# Mutating a nanobody against 4a-hydroxytetrahydrobiopterin dehydratase

The target is 4a-hydroxytetrahydrobiopterin dehydratase from Rhodobacterales.

Target sequence: MSVTAATPSDWKTVGKTASITRRFEFPDYARTSAFLDRVNALSEETGLFPDLGFAATYVNVTIPDDPERDQFALRINEAYAEGAE

Starting nanobody, numbered sequentially along the chain: QVQLQESGGGLEQAGDSLRLSCAASGLTVSTNAMGWFRQAPGKEREFVAYIMSSGGYTYYTNSVKGRFTISRDNAKNTVYLQMNSLKPEDTAVYYCARGKDRYFGEEESLVEYWGQGTQVTVSS

Modelled complex:
Amino acid sequence: MSVTAATPSDWKTVGKTASITRRFEFPDYARTSAFLDRVNALSEETGLFPDLGFAATYVNVTIPDDPERDQFALRINEAYAEGAE
Amino acid sequence: QVQLQESGGGLEQAGDSLRLSCAASGLTVSTNAMGWFRQAPGKEREFVAYIMSSGGYTYYTNSVKGRFTISRDNAKNTVYLQMNSLKPEDTAVYYCARGKDRYFGEEESLVEYWGQGTQVTVSS
């Protein structure tokens, strides 16, 4: 019951910083915007605000170095999976 | 008729501050994402900043983070870009943009309306 997993494998370290990033792709804007809504809700709940680079069919999420970084990344992965049919 | 009218551009020295305004008519600024793009000479137009329609969440391109602040005054139907610590690299025509929806992101594909642009020139 440990949630001590390392950085989720879908996320990559950004250069020399301890930030991690992942690109999420979507078939259309409706799916992209729904994902963004879920990420924004996570930010409001946790107080952790990732950097979001996005357009109609993708979101690049970059999470700064933070004690909750890896757990936040897992929750974002879950938000992405929720939009899967 | 829908219009986005930018103002406040000008000639500044490096380190100065400048505030751009984008007044909207024929549409409301509160219901959609609003933002700024810029186009430097010889370059493609690039994203600068946006503000979401709800929550007030803002996003900035890396080169302006910590220096530029986007804001919105719904009562005046106006969006602002406060530009501090100006650099020569900030020289560009700045365009106000309104998204088709509550997000529009880094690319122009979700921008519905553009302003005419206002020139900002920063000398060293």
């Amino acid at each position: 019951m440990s949630v001590t997993a390392a950085t989720p494998s879908d996320w990559k370290t950004v250069g020399k910083t301890a930030s991690i990033t992942r690109r999420f792709e979507f078939p259309d804007y409706a799916r992209t915007s729904a994902f963004l809504d879920r990420v924004n809700a996570l930010s409001e709940e946790t107080g952790l605000f990732p950097d979001l680079g996005f357009a109609a069919t993708y979101v690049n999420v970059t999470i700064p170095d933070d004690p909750e970084r890896d757990q936040f990344a897992l929750r974002i992965n879950e938000a992405y999976a929720e939009g899967a049919e | 008729q829908v219009q986005l009218q930018e103002s406040g551009g000008g000639l500044e020295q490096a380190g100065d501050s400048l505030r751009l305004s984008c007044a909207a008519s024929g549409l409301t600024v509160s219901t959609n994402a609003m933002g700024w793009f810029r186009q430097a000479p010889g370059k493609e137009r690039e994203f600068v900043a946006y503000i979401m329609s709800s929550g007030g969440y803002t996003y900035y391109t890396n080169s302006v983070k910590g220096r530029f602040t986007i804001s919105r005054d719904n009562a005046k139907n106006t969006v602002y870009l406060q530009m501090n610590s100006l650099k020569p690299e900030d020289t560009a025509v700045y365009y106000c943009a309104r998204g088709k929806d509550r997000y529009f992101g880094e690319e122009e594909s979700l921008v519905e309306y553009w302003g005419q642009g206002t020139q900002v020139t920063v000398s060293s």

Every structure and every effect on binding described here comes from computation, with nothing measured.

## Round 1: Leu110Gln

The binder's Leu110, in CDR3, rests against target Tyr29 and Ala56. What happens when it becomes a polar glutamine?

Predicted affinity is essentially unchanged, so the starting design remains the parent, the design on which new mutations are made. Gln110 keeps the Tyr29 contact and loses Ala56, suggesting that a polar side chain of similar size is tolerated.

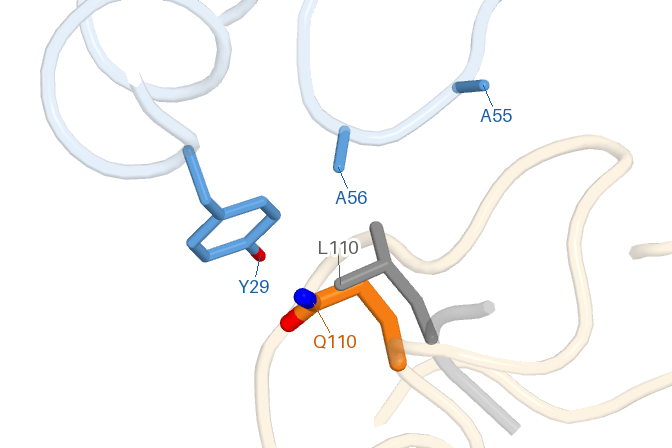
Leu110Gln, with the old side chain gray, the new one orange, and target Tyr29, Ala55 and Ala56 blue. These views use one predicted model apiece and draw its polar contacts as dashes; the text counts only contacts that most of the models share.

## Round 2: Tyr59Asp

In the binder's CDR2, Tyr59 lies against the target's strand residues Asp51 and Leu52. How does aspartate fare there?

The modelled interaction gets weaker, and the parent stays. The variant cannot be placed reliably on the target. Aspartate probably costs hydrophobic contact while bringing a negative charge close to Asp51.

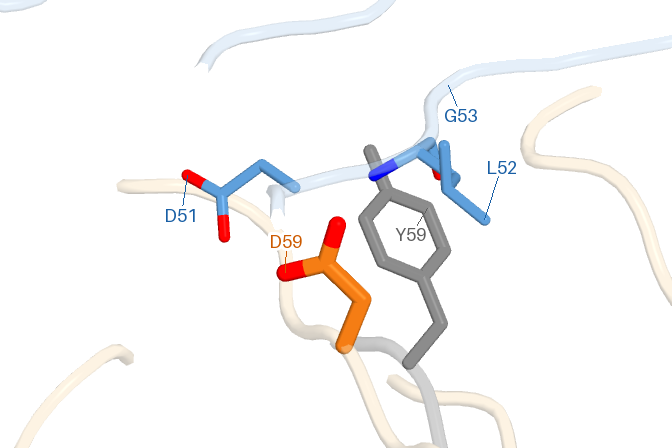
Tyr59Asp beside target Asp51, Leu52 and Gly53.

## Round 3: Gly105Phe

Gly105 in CDR3 only grazes target Phe54. What does adding an aromatic ring do?

Predicted affinity falls, and glycine is retained. No trustworthy binding pose emerges. The loop may lack room for the ring, or may depend on glycine's flexibility.

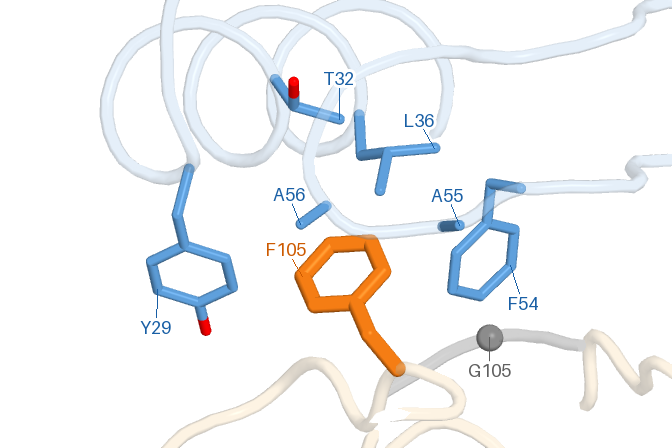
Gly105Phe among target residues including Tyr29, Leu36 and Phe54.

## Round 4: Gly55Arg and Phe104Gly

The binder's Gly55, in CDR2, has no consistent target contact, and its Phe104, in CDR3, just brushes target Phe54 and Ala55. What if one gains a side chain and the other loses one?

The modelled interface improves, making this the new parent. Arg55 forms a salt bridge with target Glu44, and the backbones of binder Gly104 and Lys100 hydrogen-bond to target Tyr29. Binder Met52 and Tyr59 now meet target Phe54, while binder Tyr50 leaves it. Met52 also loses target Asn40, and binder Asp101 loses its hydrogen bond to Tyr29. The charge pair, a resettled CDR3 or both could explain the gain.

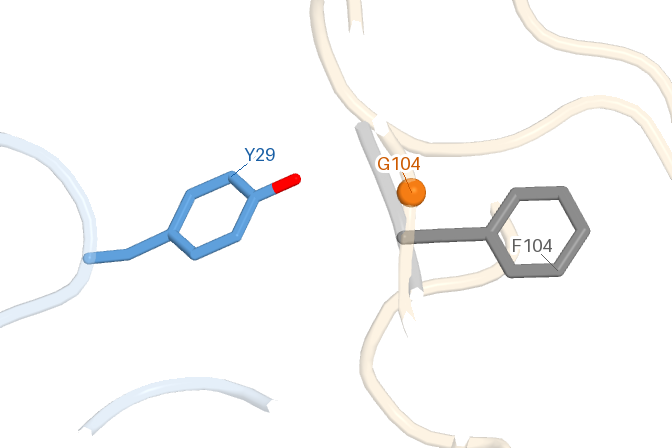
Phe104Gly next to target Tyr29.

## Round 5: Gly104Ala

The backbone of binder Gly104 hydrogen-bonds to target Tyr29. What difference does one methyl group make?

With alanine the modelled interface deteriorates, so Gly104 stays. Ala104 only skims target Phe54. The backbone bonds from binder positions 100 and 104 to Tyr29 disappear, and binder Asp101 and Tyr103 bond to it instead, as they did at the start. Glycine seems to permit a loop shape that alanine and phenylalanine both discourage.

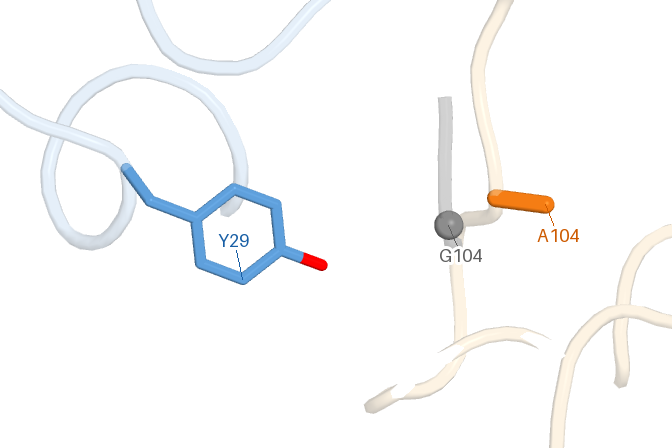
Gly104Ala next to target Tyr29.

## Round 6: Tyr103Arg

Tyr103 in CDR3 nestles against target Ser33, Leu36, Asp37 and Phe54, hydrogen-bonding to Asp37 and Asn40 on the target's helix. How does a positively charged arginine compare?

Predicted affinity falls sharply, and the mutation is dropped. The model finds no dependable pose. Arginine could in principle pair with Asp37, but it is probably a poor substitute for a ring against Leu36 and Phe54.

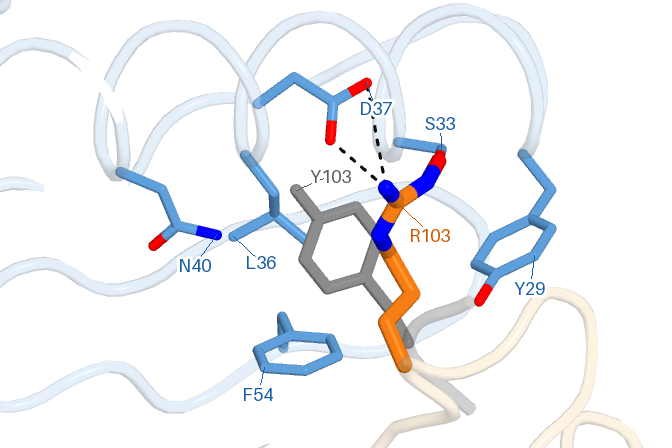
Tyr103Arg with target Ser33, Leu36, Asp37, Asn40 and Phe54.

## Round 7: Glu106Val

Glu106 in CDR3 lies along the target strand at Gly53 and Phe54, and both its backbone and side chain hydrogen-bond to the Phe54 backbone. What follows from a change to valine?

The modelled interaction gets much weaker, leaving the parent in place. How the variant would sit is uncertain. Valine cannot make the side-chain hydrogen bond, and its branching may disturb the backbone pairing.

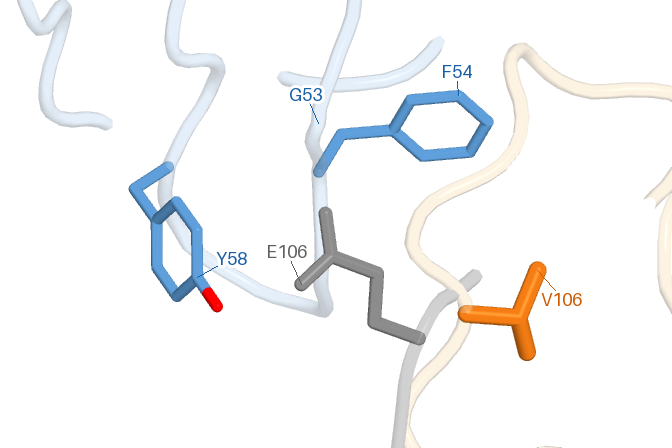
Glu106Val overlaid on the parent's pose, with target Gly53, Phe54 and Tyr58.

## Round 8: Tyr103Ser

Binder Tyr103 spans the target's helix and Phe54, bonding to Asp37 and Asn40. What happens with serine, which has a hydroxyl but no ring?

The result is a steep fall in predicted affinity, and tyrosine stays. There is no reliable pose, but serine is presumably too short to reach the same partners. Together with the arginine result, this points to a need for a large aromatic side chain.

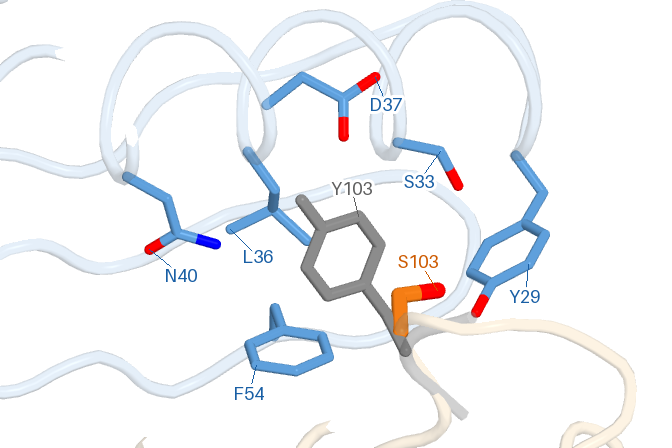
Tyr103Ser overlaid on the parent's pose, with target Leu36, Asp37, Asn40 and Phe54.

## Round 9: Met52Phe

Met52 in CDR2 touches target Phe54. How does phenylalanine do in its place?

Predicted affinity rises, and Phe52 joins the parent. Its partner is still Phe54, so the contacts alone do not explain the gain. A rigid ring may fit that aromatic neighbor better than flexible methionine does.

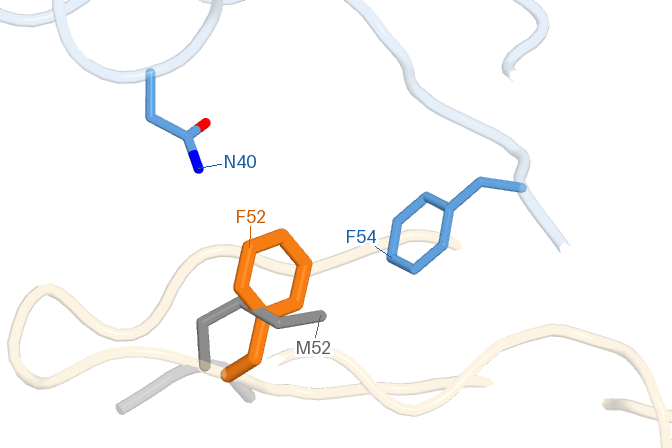
Met52Phe near target Asn40 and Phe54.

## Round 10: Tyr59Phe, Lys100Leu and Tyr103Trp

Binder Tyr59 covers target Leu52, Gly53 and Phe54. In CDR3, Lys100 leans on target Tyr29 and bonds to it through the backbone, while Tyr103 bridges the target's helix and Phe54. What if all three become more hydrophobic?

Together they make the modelled interaction stronger, and all are carried forward. Phe59 and Leu100 keep their predecessors' contacts. Trp103 lies against target Ser33, Leu36, Asn40 and Phe54 and hydrogen-bonds to Asp37.

Elsewhere, binder Ser54 gains a hydrogen bond to Asn40, and binder Tyr57 switches its hydrogen bond from target Glu44 to Ser43. Some CDR3 contact with Tyr29 and Gly53 is lost. Better burial of nonpolar surface is a plausible cause, though no single mutation can be credited.

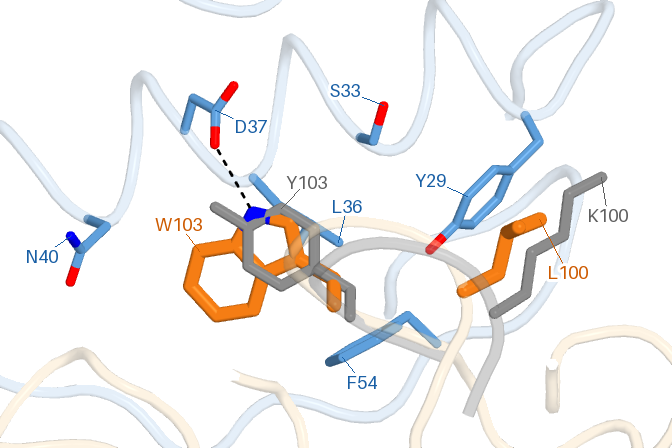
Tyr103Trp and Lys100Leu with target Tyr29, Ser33, Leu36, Asp37, Asn40 and Phe54.

## Round 11: Leu110Phe

Binder Leu110 now contacts target Tyr29, Ala55 and Ala56. What does a larger hydrophobic residue do here?

The modelled interface deteriorates badly, so leucine remains. The variant has no well-defined pose. Since glutamine is tolerated in round 1, size or shape probably matters more here than hydrophobicity.

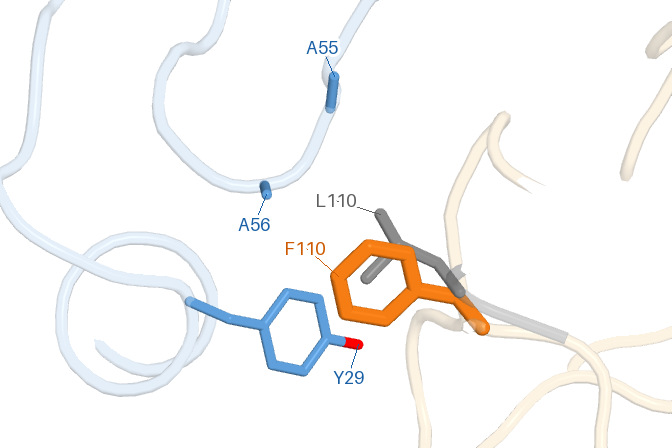
Leu110Phe beside target Tyr29, Ala55 and Ala56.

## Round 12: Phe59Leu

Binder Phe59 lies over target Leu52, Gly53 and Phe54. How does the smaller leucine compare?

Predicted affinity rises, and this variant becomes the parent. Leu59 keeps Leu52 and Phe54 but gives up Gly53. Binder Glu106 regains Gly53 and its side-chain bond to the Phe54 backbone while losing a bond to target Tyr58, and binder Glu107 loses one to the backbone of target Ala56. Leucine may leave Glu106 more room to settle along the strand.

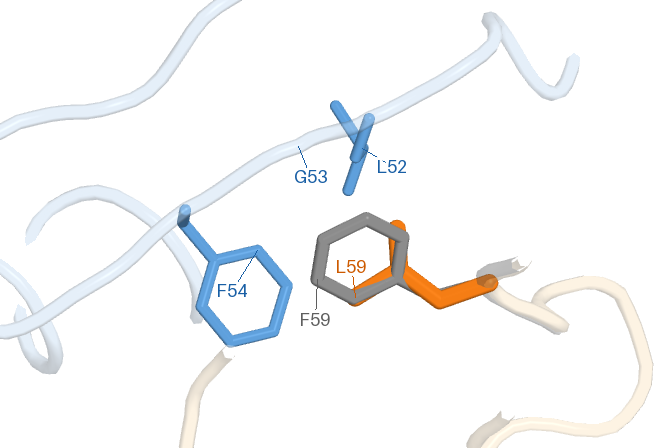
Phe59Leu over target Leu52, Gly53 and Phe54.

## Round 13: Arg55Ser and Leu100Gln

By now binder Arg55 makes only glancing contact with target Glu44. Binder Leu100 rests on target Tyr29 and bonds to it through the backbone. What comes of making both neutral and polar?

The modelled interaction gets far weaker, and neither mutation is kept. With no credible pose, the cause is unclear. Lost attraction to Glu44, poorer packing against Tyr29 or both could be responsible.

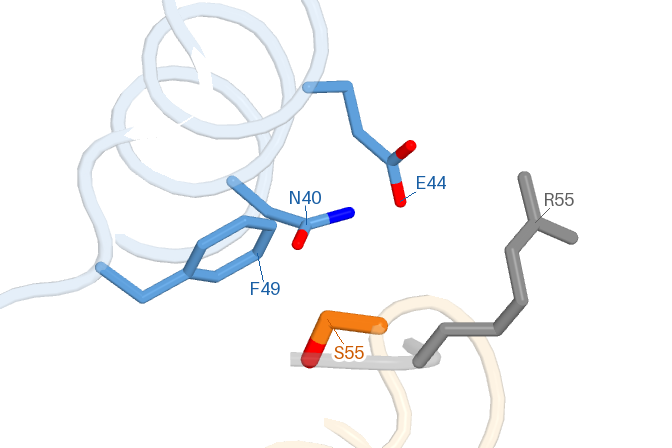
Arg55Ser overlaid on the parent's pose, with target Asn40, Glu44 and Phe49.

## Round 14: Gly56Ser and Gly105Tyr

Gly56 in CDR2 scarcely reaches target Phe49, and Gly105 in CDR3 brushes target Phe54 and Ala55. What happens when both acquire side chains?

Predicted affinity falls a long way, and the parent is retained. Tyr105 does lie against Phe54 and Ala55, and binder Arg55 reaches Phe49, but Ser56 finds no steady partner and binder Tyr57 loses target Asn40 and Ser43. The added bulk may shift CDR2 away from the helix. Either mutation could contribute, although round 3 also argues against a ring at position 105.

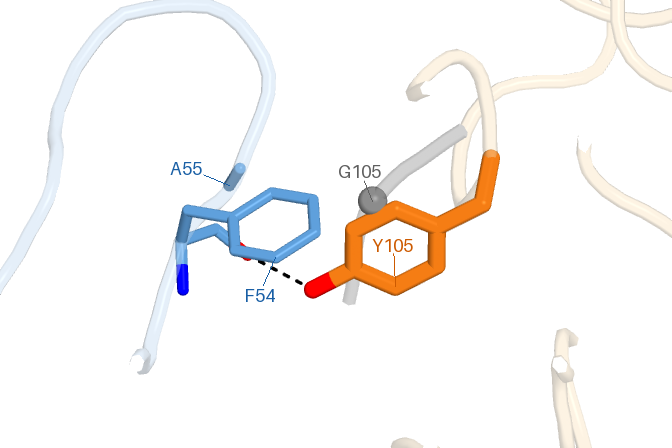
Gly105Tyr beside target Phe54 and Ala55.

## Round 15: Phe52Tyr

Binder Phe52 sits against target Phe54. What is the effect of adding a hydroxyl?

Predicted affinity holds about level, and the parent keeps Phe52. Tyr52 touches Phe54 only lightly, so close ring packing may not be the whole reason an aromatic residue suits this position.

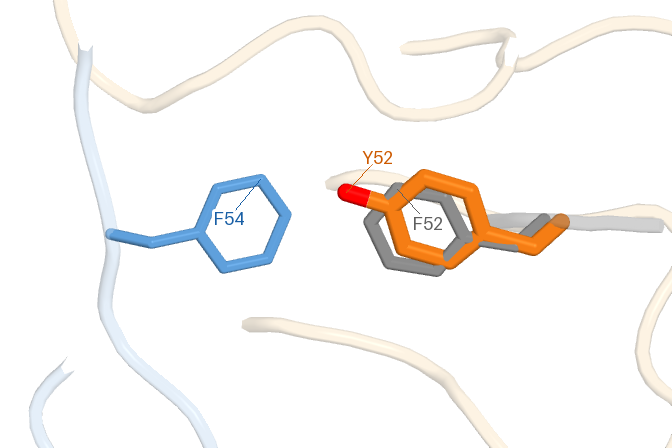
Phe52Tyr next to target Phe54.

## Round 16: Ser54Arg, Tyr57Val and Trp103Tyr

Binder Ser54 hydrogen-bonds to target Asn40. Its CDR2 neighbor Tyr57 contacts target Asn40, Ser43, Phe49, Pro50 and Leu52, with a hydrogen bond to Ser43. Binder Trp103 spans the target's helix and Phe54. How does the design respond when all three change?

The modelled interface deteriorates severely, and the mutations are discarded. Neither Arg54 nor Val57 holds a steady contact, and binder Leu59 loses Leu52. Tyr103 recovers its earlier packing and hydrogen bonds, so the CDR2 mutations are the likelier cause, though they are not tested separately.

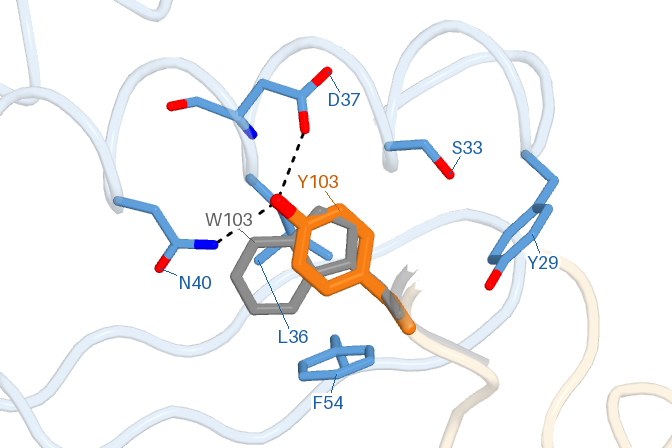
Trp103Tyr with target Ser33, Leu36, Asp37, Asn40 and Phe54.

## What this target wants from a binder

The best design is the parent from round 12, which carries Met52Phe, Gly55Arg, Tyr59Leu, Lys100Leu, Tyr103Trp and Phe104Gly. Its predicted affinity is far above that of the starting design, and its interface is modelled with confidence.

Final sequence: QVQLQESGGGLEQAGDSLRLSCAASGLTVSTNAMGWFRQAPGKEREFVAYIFSSRGYTLYTNSVKGRFTISRDNAKNTVYLQMNSLKPEDTAVYYCARGLDRWGGEEESLVEYWGQGTQVTVSS

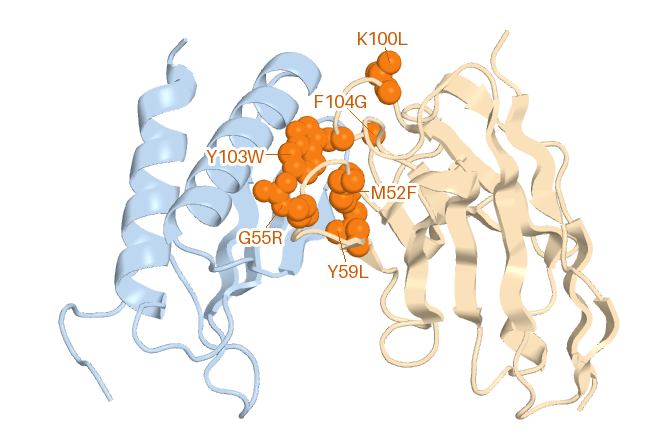
The whole final complex, with the target pale blue, the binder pale orange and the side chains that differ from the start as orange spheres.

The predictions favor a hydrophobic cluster around target Phe54. On the binder, that means an aromatic residue at 52, leucine at 59, and tryptophan or tyrosine at 103, where the ring also covers the helix and hydrogen-bonds to target Asp37.

Around this cluster, they favor keeping binder Glu106 paired with the target strand, and binder Ser54 and Tyr57 against the helix. Target Tyr29 is held by the backbones of binder Leu100 and Gly104 and by a medium-sized side chain at 110. Salt bridges from binder Lys65 to target Asp51 and from binder Arg102 to target Asp37 are present but untested, and the contribution of binder Arg55 is never isolated.

The predictions disfavor aspartate at binder position 59, arginine or serine at 103, valine at 106, and a ring at 105 or 110. They favor glycine at both 104 and 105, probably because it lets CDR3 fit closely against the target.